# Shaping a minibinder against a Nocardia DUF4288 protein

The starting design is a helical minibinder of 74 residues that lays its second helix across the strands of its target, a DUF4288 domain-containing protein from Nocardia. Helix 1 supports one side of the interface, and the loop after helix 2 reaches toward the target's loops. All structures and binding outcomes here are computational predictions, not measurements.

Target sequence: MRLAYIAVVVFESTSDSPDYTTMYQEDFVLLYADSKDAARESALAAAREQECTYQNEQGESITLSLKGVIDVSPSLTDDLSTGGDLYSRHFRDYEAYQRMEPLLGENPL

Starting binder: SKMTVDEVVAAAESVLRRFAEENPDATKAQLSQIAKDLVFQYRTGELGTPLSESEAAEVARRLKPVIKRILRER

Here is the predicted structure of the unmutated complex.
Amino acid sequence: MRLAYIAVVVFESTSDSPDYTTMYQEDFVLLYADSKDAARESALAAAREQECTYQNEQGESITLSLKGVIDVSPSLTDDLSTGGDLYSRHFRDYEAYQRMEPLLGENPL
Amino acid sequence: SKMTVDEVVAAAESVLRRFAEENPDATKAQLSQIAKDLVFQYRTGELGTPLSESEAAEVARRLKPVIKRILRER
């Protein structure tokens, strides 16, 4: 039986250009699979297929590579049409969160 | 000087087309990942004067049909 899972996947973008700052993206990916292990393998395979090297408009060679599949969990909601939670995690250190989250300054509550 | 949304979309399209030409088996997923990378590079100022959040969102929205067109044309 295929169920919905949310995979948390992190990519790293690097370049040999001295002006480039390495960046990371965190993707929340909806997958359908028969088990958590199958969902994790599917997430890993899809992420590997997305890895590439490309040149941006300034000629910098950017390598996009998989950093890791951080988590795979069943979706918290079984009915996307009504809305609801998809993924949730708990943490204790709000100051660490503030240091890494630039959007807190742009769209305060 | 700051690029307009139209200019950014055109520049990003050029990058995506070059990748698709150099990589005949490029997938929609790969092109979408590159588009997200490019939008962030424009957002942070790597590629000129930073875009605002609303400008970056508009660029991202306009790149979706660009990707579909690139894939359809090959």
């Amino acid at each position: 039986m295929r169920l919905a899972y949310i995979a948390v996947v992190v990519f790293e973008s690097t370049s040999d250009s001295p002006d480039y700052t390495t960046m990371y993206q965190e993707d929340f990916v909806l997958l359908y699979a028969d088990s958590k292990d199958a969902a994790r393998e599917s997430a890993l395979a899809a992420a590997r297929e997305q890895e590439c090297t490309y040149q941006n408009e300034q000629g910098e060679s950017i390598t996009l590579s998989l950093k890791g599949v951080i988590d795979v969990s069943p979706s918290l909601t079984d009915d996307l049409s009504t809305g609801g939670d998809l993924y949730s995690r708990h943490f204790r250190d709000y100051e660490a969160y503030q240091r890494m989250e630039p959007l807190l300054g742009e769209n305060p509550l | 000087s700051k690029m307009t949304v139209d200019e950014v979309v055109a520049a990003a399209e050029s990058v995506l087309r070059r990748f698709a030409e150099e990589n005949p088996d490029a997938t929609k997923a790969q092109l979408s990942q590159i588009a997200k990378d490019l939008v962030f590079q424009y957002r942070t100022g790597e590629l000129g004067t930073p875009l605002s959040e609303s400008e970056a969102a508009e660029v991202a929205r306009r790149l979706k049909p660009v990707i579909k067109r690139i894939l359809r044309e090959r």

Binder residues V15, F19, I34 and L38 gather around target Y54, while the binder's Q33, K36, D37 and Q41 form a polar stripe along helix 2. Each trial makes replacements in the reference, the best design so far, and is compared with it.

## Helix 2 and its flanks

Trial 1. What do D37E, F40M and Y42L do together on helix 2?

Prediction: The modelled interaction gets much weaker. Originally, D37 hydrogen-bonds to target S13 and Y54, F40 rests on target M23, and Y42 bonds to target E57. The variant cannot be placed reliably, so its contacts offer no explanation.

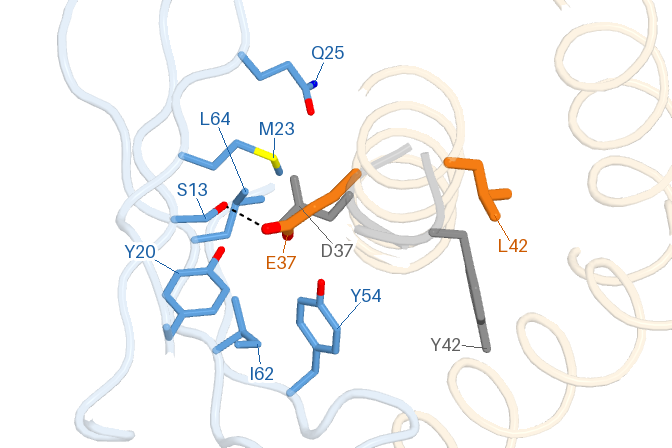
D37E and Y42L, with old side chains gray, new ones orange and target residues, including S13, M23 and Y54, blue. In every panel, a dashed line is a polar contact in that particular model; the text goes by what most predictions agree on, which may be fewer bonds.

Trial 2. How does helix 2 take K36H, D37W and R43N?

Prediction: The set is predicted to be strongly deleterious. Tryptophan spreads over the target's strands and bonds to Q25 there, but drops the hydrogen bonds to target S13 and Y54. Salt bridges from K36 to target D27 and from R43 to target E106 also vanish, so the blame may be shared.

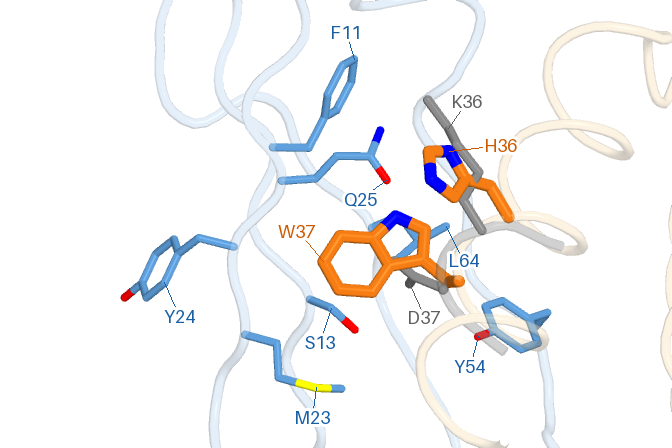
D37W and K36H beside target S13, M23, Q25 and Y54.

Trial 3. What comes of M3S near the N-terminus, Q33D in helix 2 and E46K in the following loop?

Prediction: The combination is predicted to be neutral, and the reference stays. Aspartate gives up glutamine's hydrogen bonds to target D27 and Q50 and puts a negative charge near the former. Lysine, meanwhile, turns a like-charge pairing with target E60 into a salt bridge. These effects may cancel; position 3 contributes little contact either way.

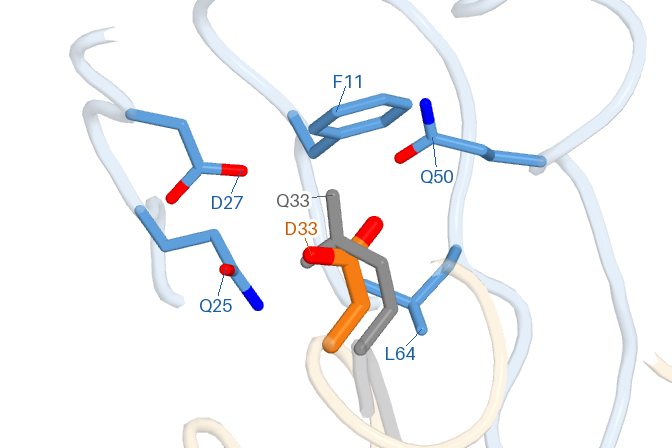
Q33D among target F11, Q25, D27 and Q50.

Trial 4. What about Y42D alone, late in helix 2?

Prediction: This is predicted to be highly damaging. Tyrosine lies against target E57 and hydrogen-bonds to it, whereas aspartate finds no lasting partner. A short, acidic side chain is probably a poor neighbor for that glutamate.

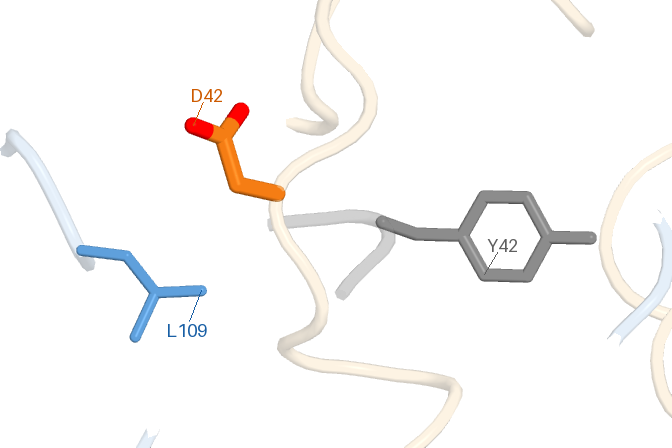
Y42D, with the old binder overlaid on the new pose and target L109 drawn.

Trial 5. Does shortening a helix 2 amide with Q41N matter?

Prediction: The modelled interaction weakens. Glutamine hydrogen-bonds to target Y54 and N56, but asparagine only leans on target M23. With one methylene fewer, the same amide apparently cannot reach its former partners.

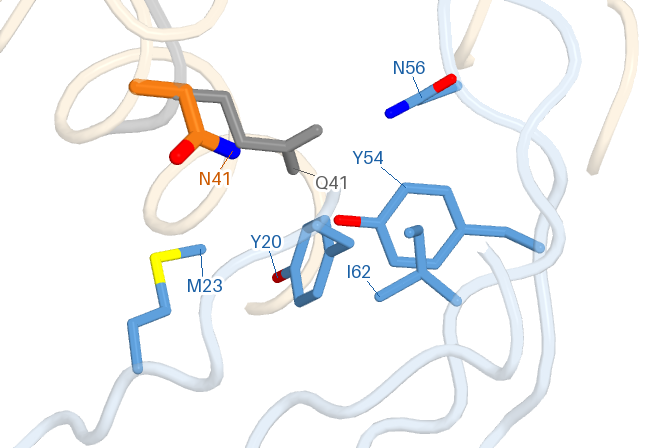
Q41N with target M23, Y54 and N56.

## Along the target's 57–60 stretch

Trial 6. How do M3H near the N-terminus, A11Y in helix 1 and L47H in the loop after helix 2 fare?

Prediction: Together they are predicted to be deleterious. Tyrosine gains packing against target E57, which position 3 stops brushing. H47 keeps leucine's contact with target Q58 but loses target N56. That loss could matter, though no replacement is tested separately.

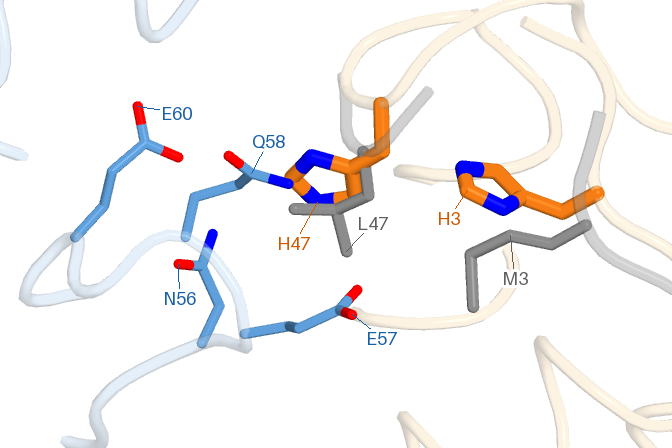
L47H and M3H with target N56, E57, Q58 and E60.

Trial 7. What follows from Y42K in helix 2, E46S in the loop and E53D in helix 3?

Prediction: The modelled interaction gets weaker. Lysine forms a salt bridge with target E57, serine lets go of target Y20, and position 53 remains an acid near target E106. Binder Q41 also loses its bond to target N56. The new charge pair seemingly cannot cover these losses and the missing tyrosine ring.

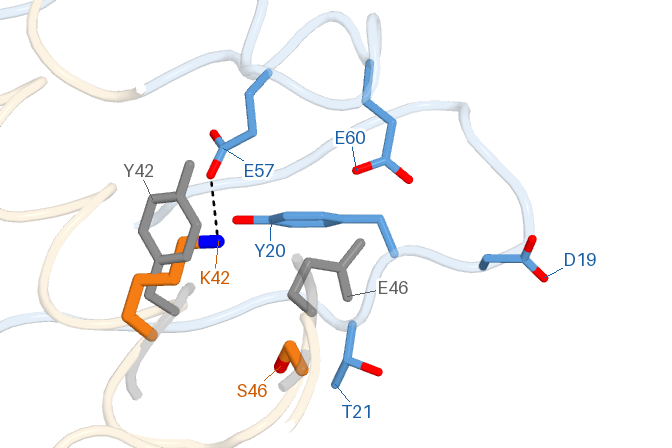
E46S and Y42K with target Y20, E57 and E60.

## The middle of helix 2

Trial 8. What happens when K36F exchanges a charge for a ring?

Prediction: The replacement is predicted to be damaging. Lysine hydrogen-bonds to target Q25 and pairs with target D27, while phenylalanine merely grazes the glutamine. This polar patch appears to offer little to a hydrophobic ring.

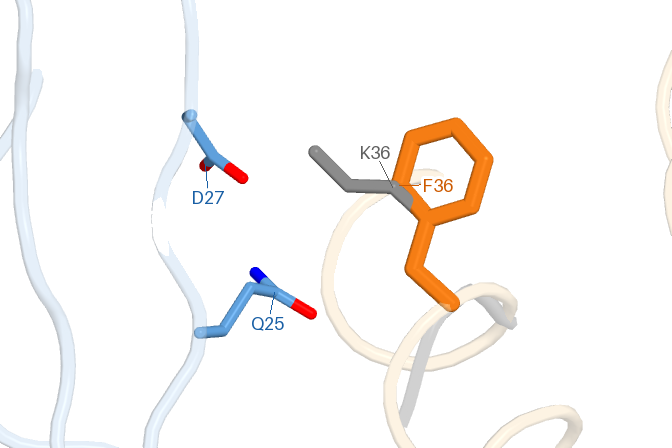
K36F next to target Q25 and D27.

Trial 9. And D37L, one position along?

Prediction: Here the modelled interaction becomes far weaker. Leucine is close to aspartate in size and still touches target M23, Y54 and L64, but it cannot hydrogen-bond to target S13 or Y54. Binder Q41 loses its bond to that tyrosine too. This single replacement suggests that the site needs polar partners as well as filling.

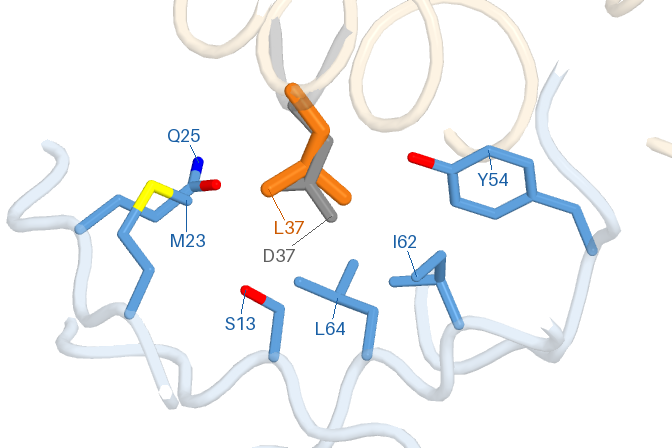
D37L among target S13, M23, Y54 and L64.

Trial 10. What is the effect of three aromatic replacements, F19Y in helix 1, D37Y in helix 2 and E46W in the loop?

Prediction: They are predicted to be severely deleterious. Y19 keeps the old packing, and W46 contacts target M23 instead of Y20. Y37 bonds to target S13 and Y20 but not Y54, while binder Q33 loses its bonds to target D27 and Q50. The added bulk may unsettle the polar stripe.

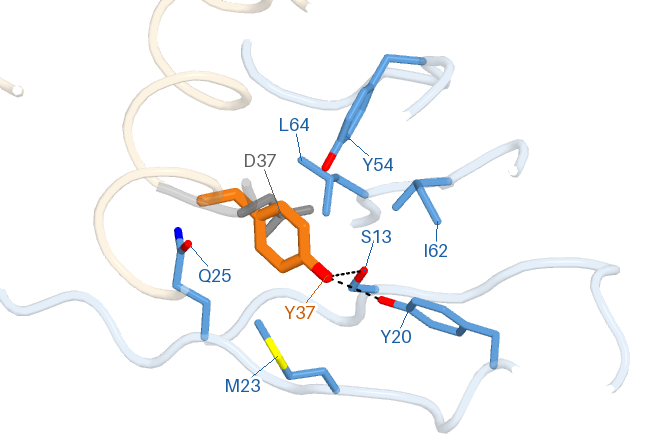
D37Y with target S13, Y20, M23 and Y54.

## Around the target's E60 and D27

Trial 11. What does reversing a loop charge with E46R do?

Prediction: The modelled interaction gets stronger, and this design becomes the reference. Glutamate sits near the like charge of target E60. Arginine makes a salt bridge there, keeps the contact with target Y20 and hydrogen-bonds to the backbone of target D19. Turning repulsion into attraction is the likely benefit.

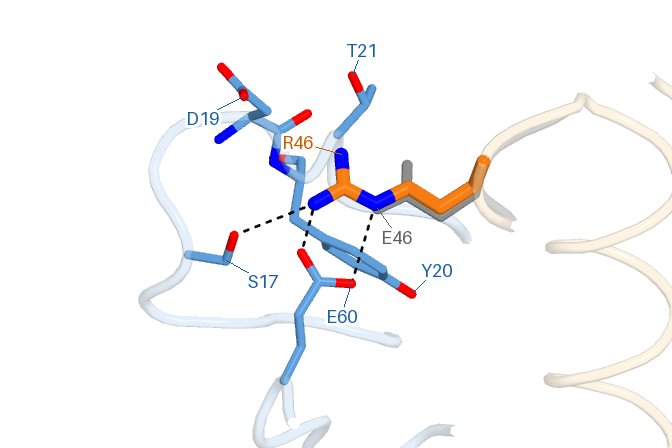
E46R beside target D19, Y20 and E60.

Trial 12. With R46 in place, what do A11S in helix 1 and Q33R and T44I in helix 2 bring?

Prediction: The set is predicted to be advantageous, and all three join the reference. Arginine converts glutamine's hydrogen bond with target D27 into a salt bridge. It gives up target Q25 but keeps the target's F11 and Q50 and reaches its L64. Serine adds a hydrogen bond to target E57, while isoleucine only skims target M23. Both new polar links are plausible contributors, but neither is isolated.

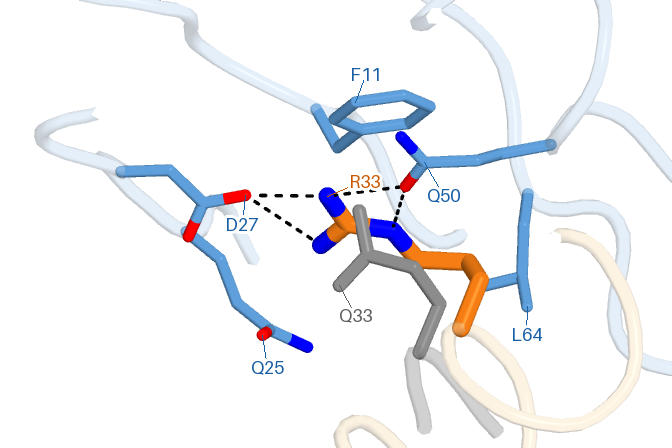
Q33R with target F11, D27, Q50 and L64.

## Across the target's strands

Trial 13. How does helix 2 respond to D37H, F40H and Q41M?

Prediction: These are predicted to be tolerated, leaving the reference unchanged. H37 preserves the hydrogen bonds to target S13 and Y54, exchanging one to target Q25 for one to target Y20. H40 largely withdraws from target M23, and M41 trades glutamine's bonds for packing on target Y20 and M23. Histidine may be taking over aspartate's polar role.

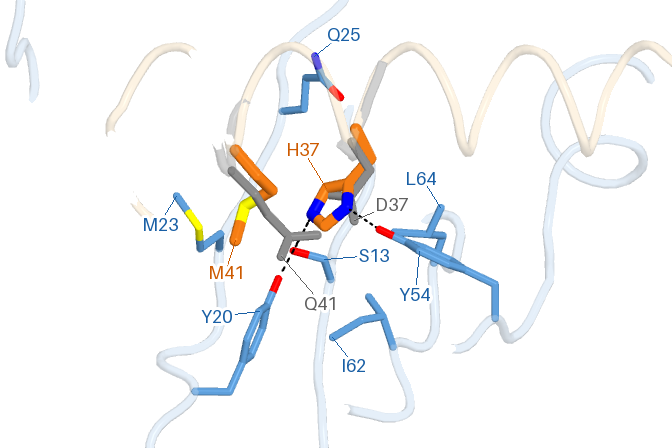
D37H and Q41M with target S13, Y20, M23 and Y54.

Trial 14. Where do A29Q and R33E in helix 2, plus L47F in the loop, lead?

Prediction: The modelled interaction weakens sharply. Glutamate at 33 faces target D27 with a like charge where arginine has a salt bridge. Q29 shifts from target E49 to Q50, and F47 broadens its contact to target N56 and E57. The charge reversal is the likeliest cause, although it does not come alone.

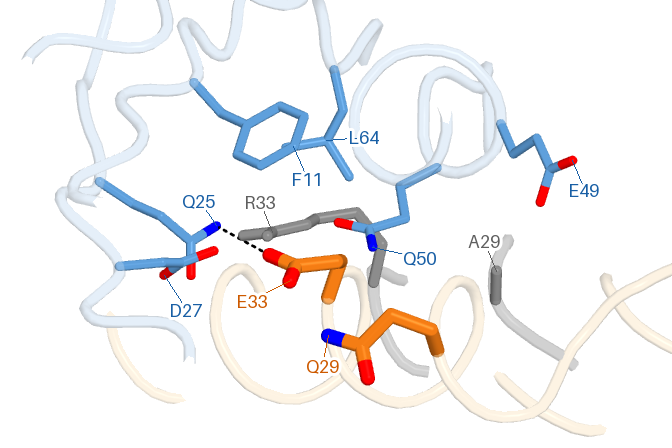
R33E and A29Q near target D27, E49 and Q50.

## Around the target's Y54

Trial 15. What results from F19G in helix 1 with A29G and I34F in helix 2?

Prediction: The trio is predicted to be very damaging. G19 loses phenylalanine's packing on target C52 and Y54, and F34 keeps only the tyrosine of that same pair. G29 leaves target E49 and scarcely meets target Q50. Besides the lost hydrophobic cover, the glycines may loosen both helices.

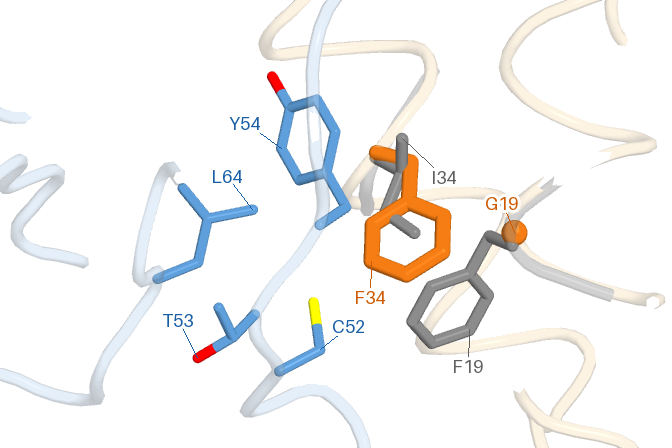
I34F and F19G with target C52, T53, Y54 and L64.

Trial 16. What if L38Q puts an amide on this side of helix 2?

Prediction: The replacement is predicted to be neutral and is not carried forward. Glutamine lies against target Y54 as leucine does and adds hydrogen bonds to it and to target E57. Binder R18, however, loses its bond to target Q55. That loss, or the cost of stripping water from the amide, may offset the gain.

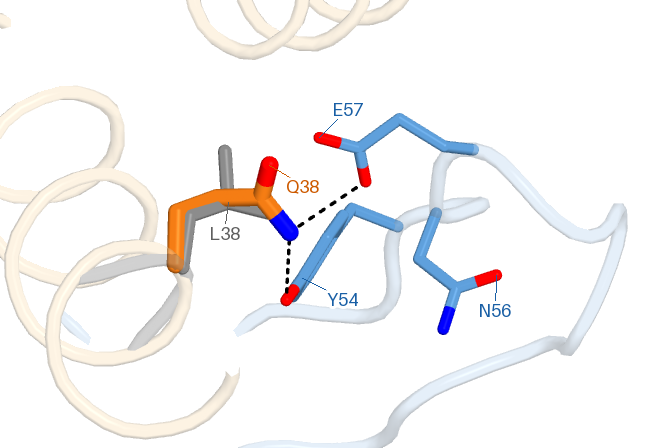
L38Q beside target Y54, N56 and E57.

## The whole interface

The best design comes from trial 12 and carries A11S, Q33R, T44I and E46R. Its modelled interaction is much stronger than that of the starting design.

Final binder: SKMTVDEVVASAESVLRRFAEENPDATKAQLSRIAKDLVFQYRIGRLGTPLSESEAAEVARRLKPVIKRILRER

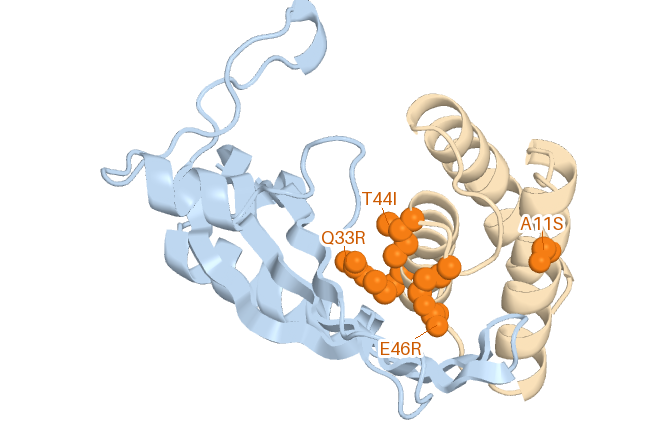
The final complex, with the target pale blue, the binder pale orange and side chains that differ from the start as orange spheres.

The predictions favor a binder that covers target C52 and Y54 with hydrophobic side chains at 19 and 34, while 38 accepts leucine or glutamine. Position 37 does best when it hydrogen-bonds to both S13 and Y54 of the target, as aspartate does and histidine can in one combination. Glutamine is preferred over asparagine at 41, and tyrosine suits 42, opposite target E57.

Around that center, the predictions favor long, positive side chains facing the target's acids: arginine at 46 for target E60, and lysine at 36 and probably arginine at 33 for target D27. They argue against acids at 42, 46 and probably 33, phenylalanine at 36 and leucine at 37. Large rings at 37 and glycines in the contact helices also look best avoided, though that evidence comes only from combined replacements.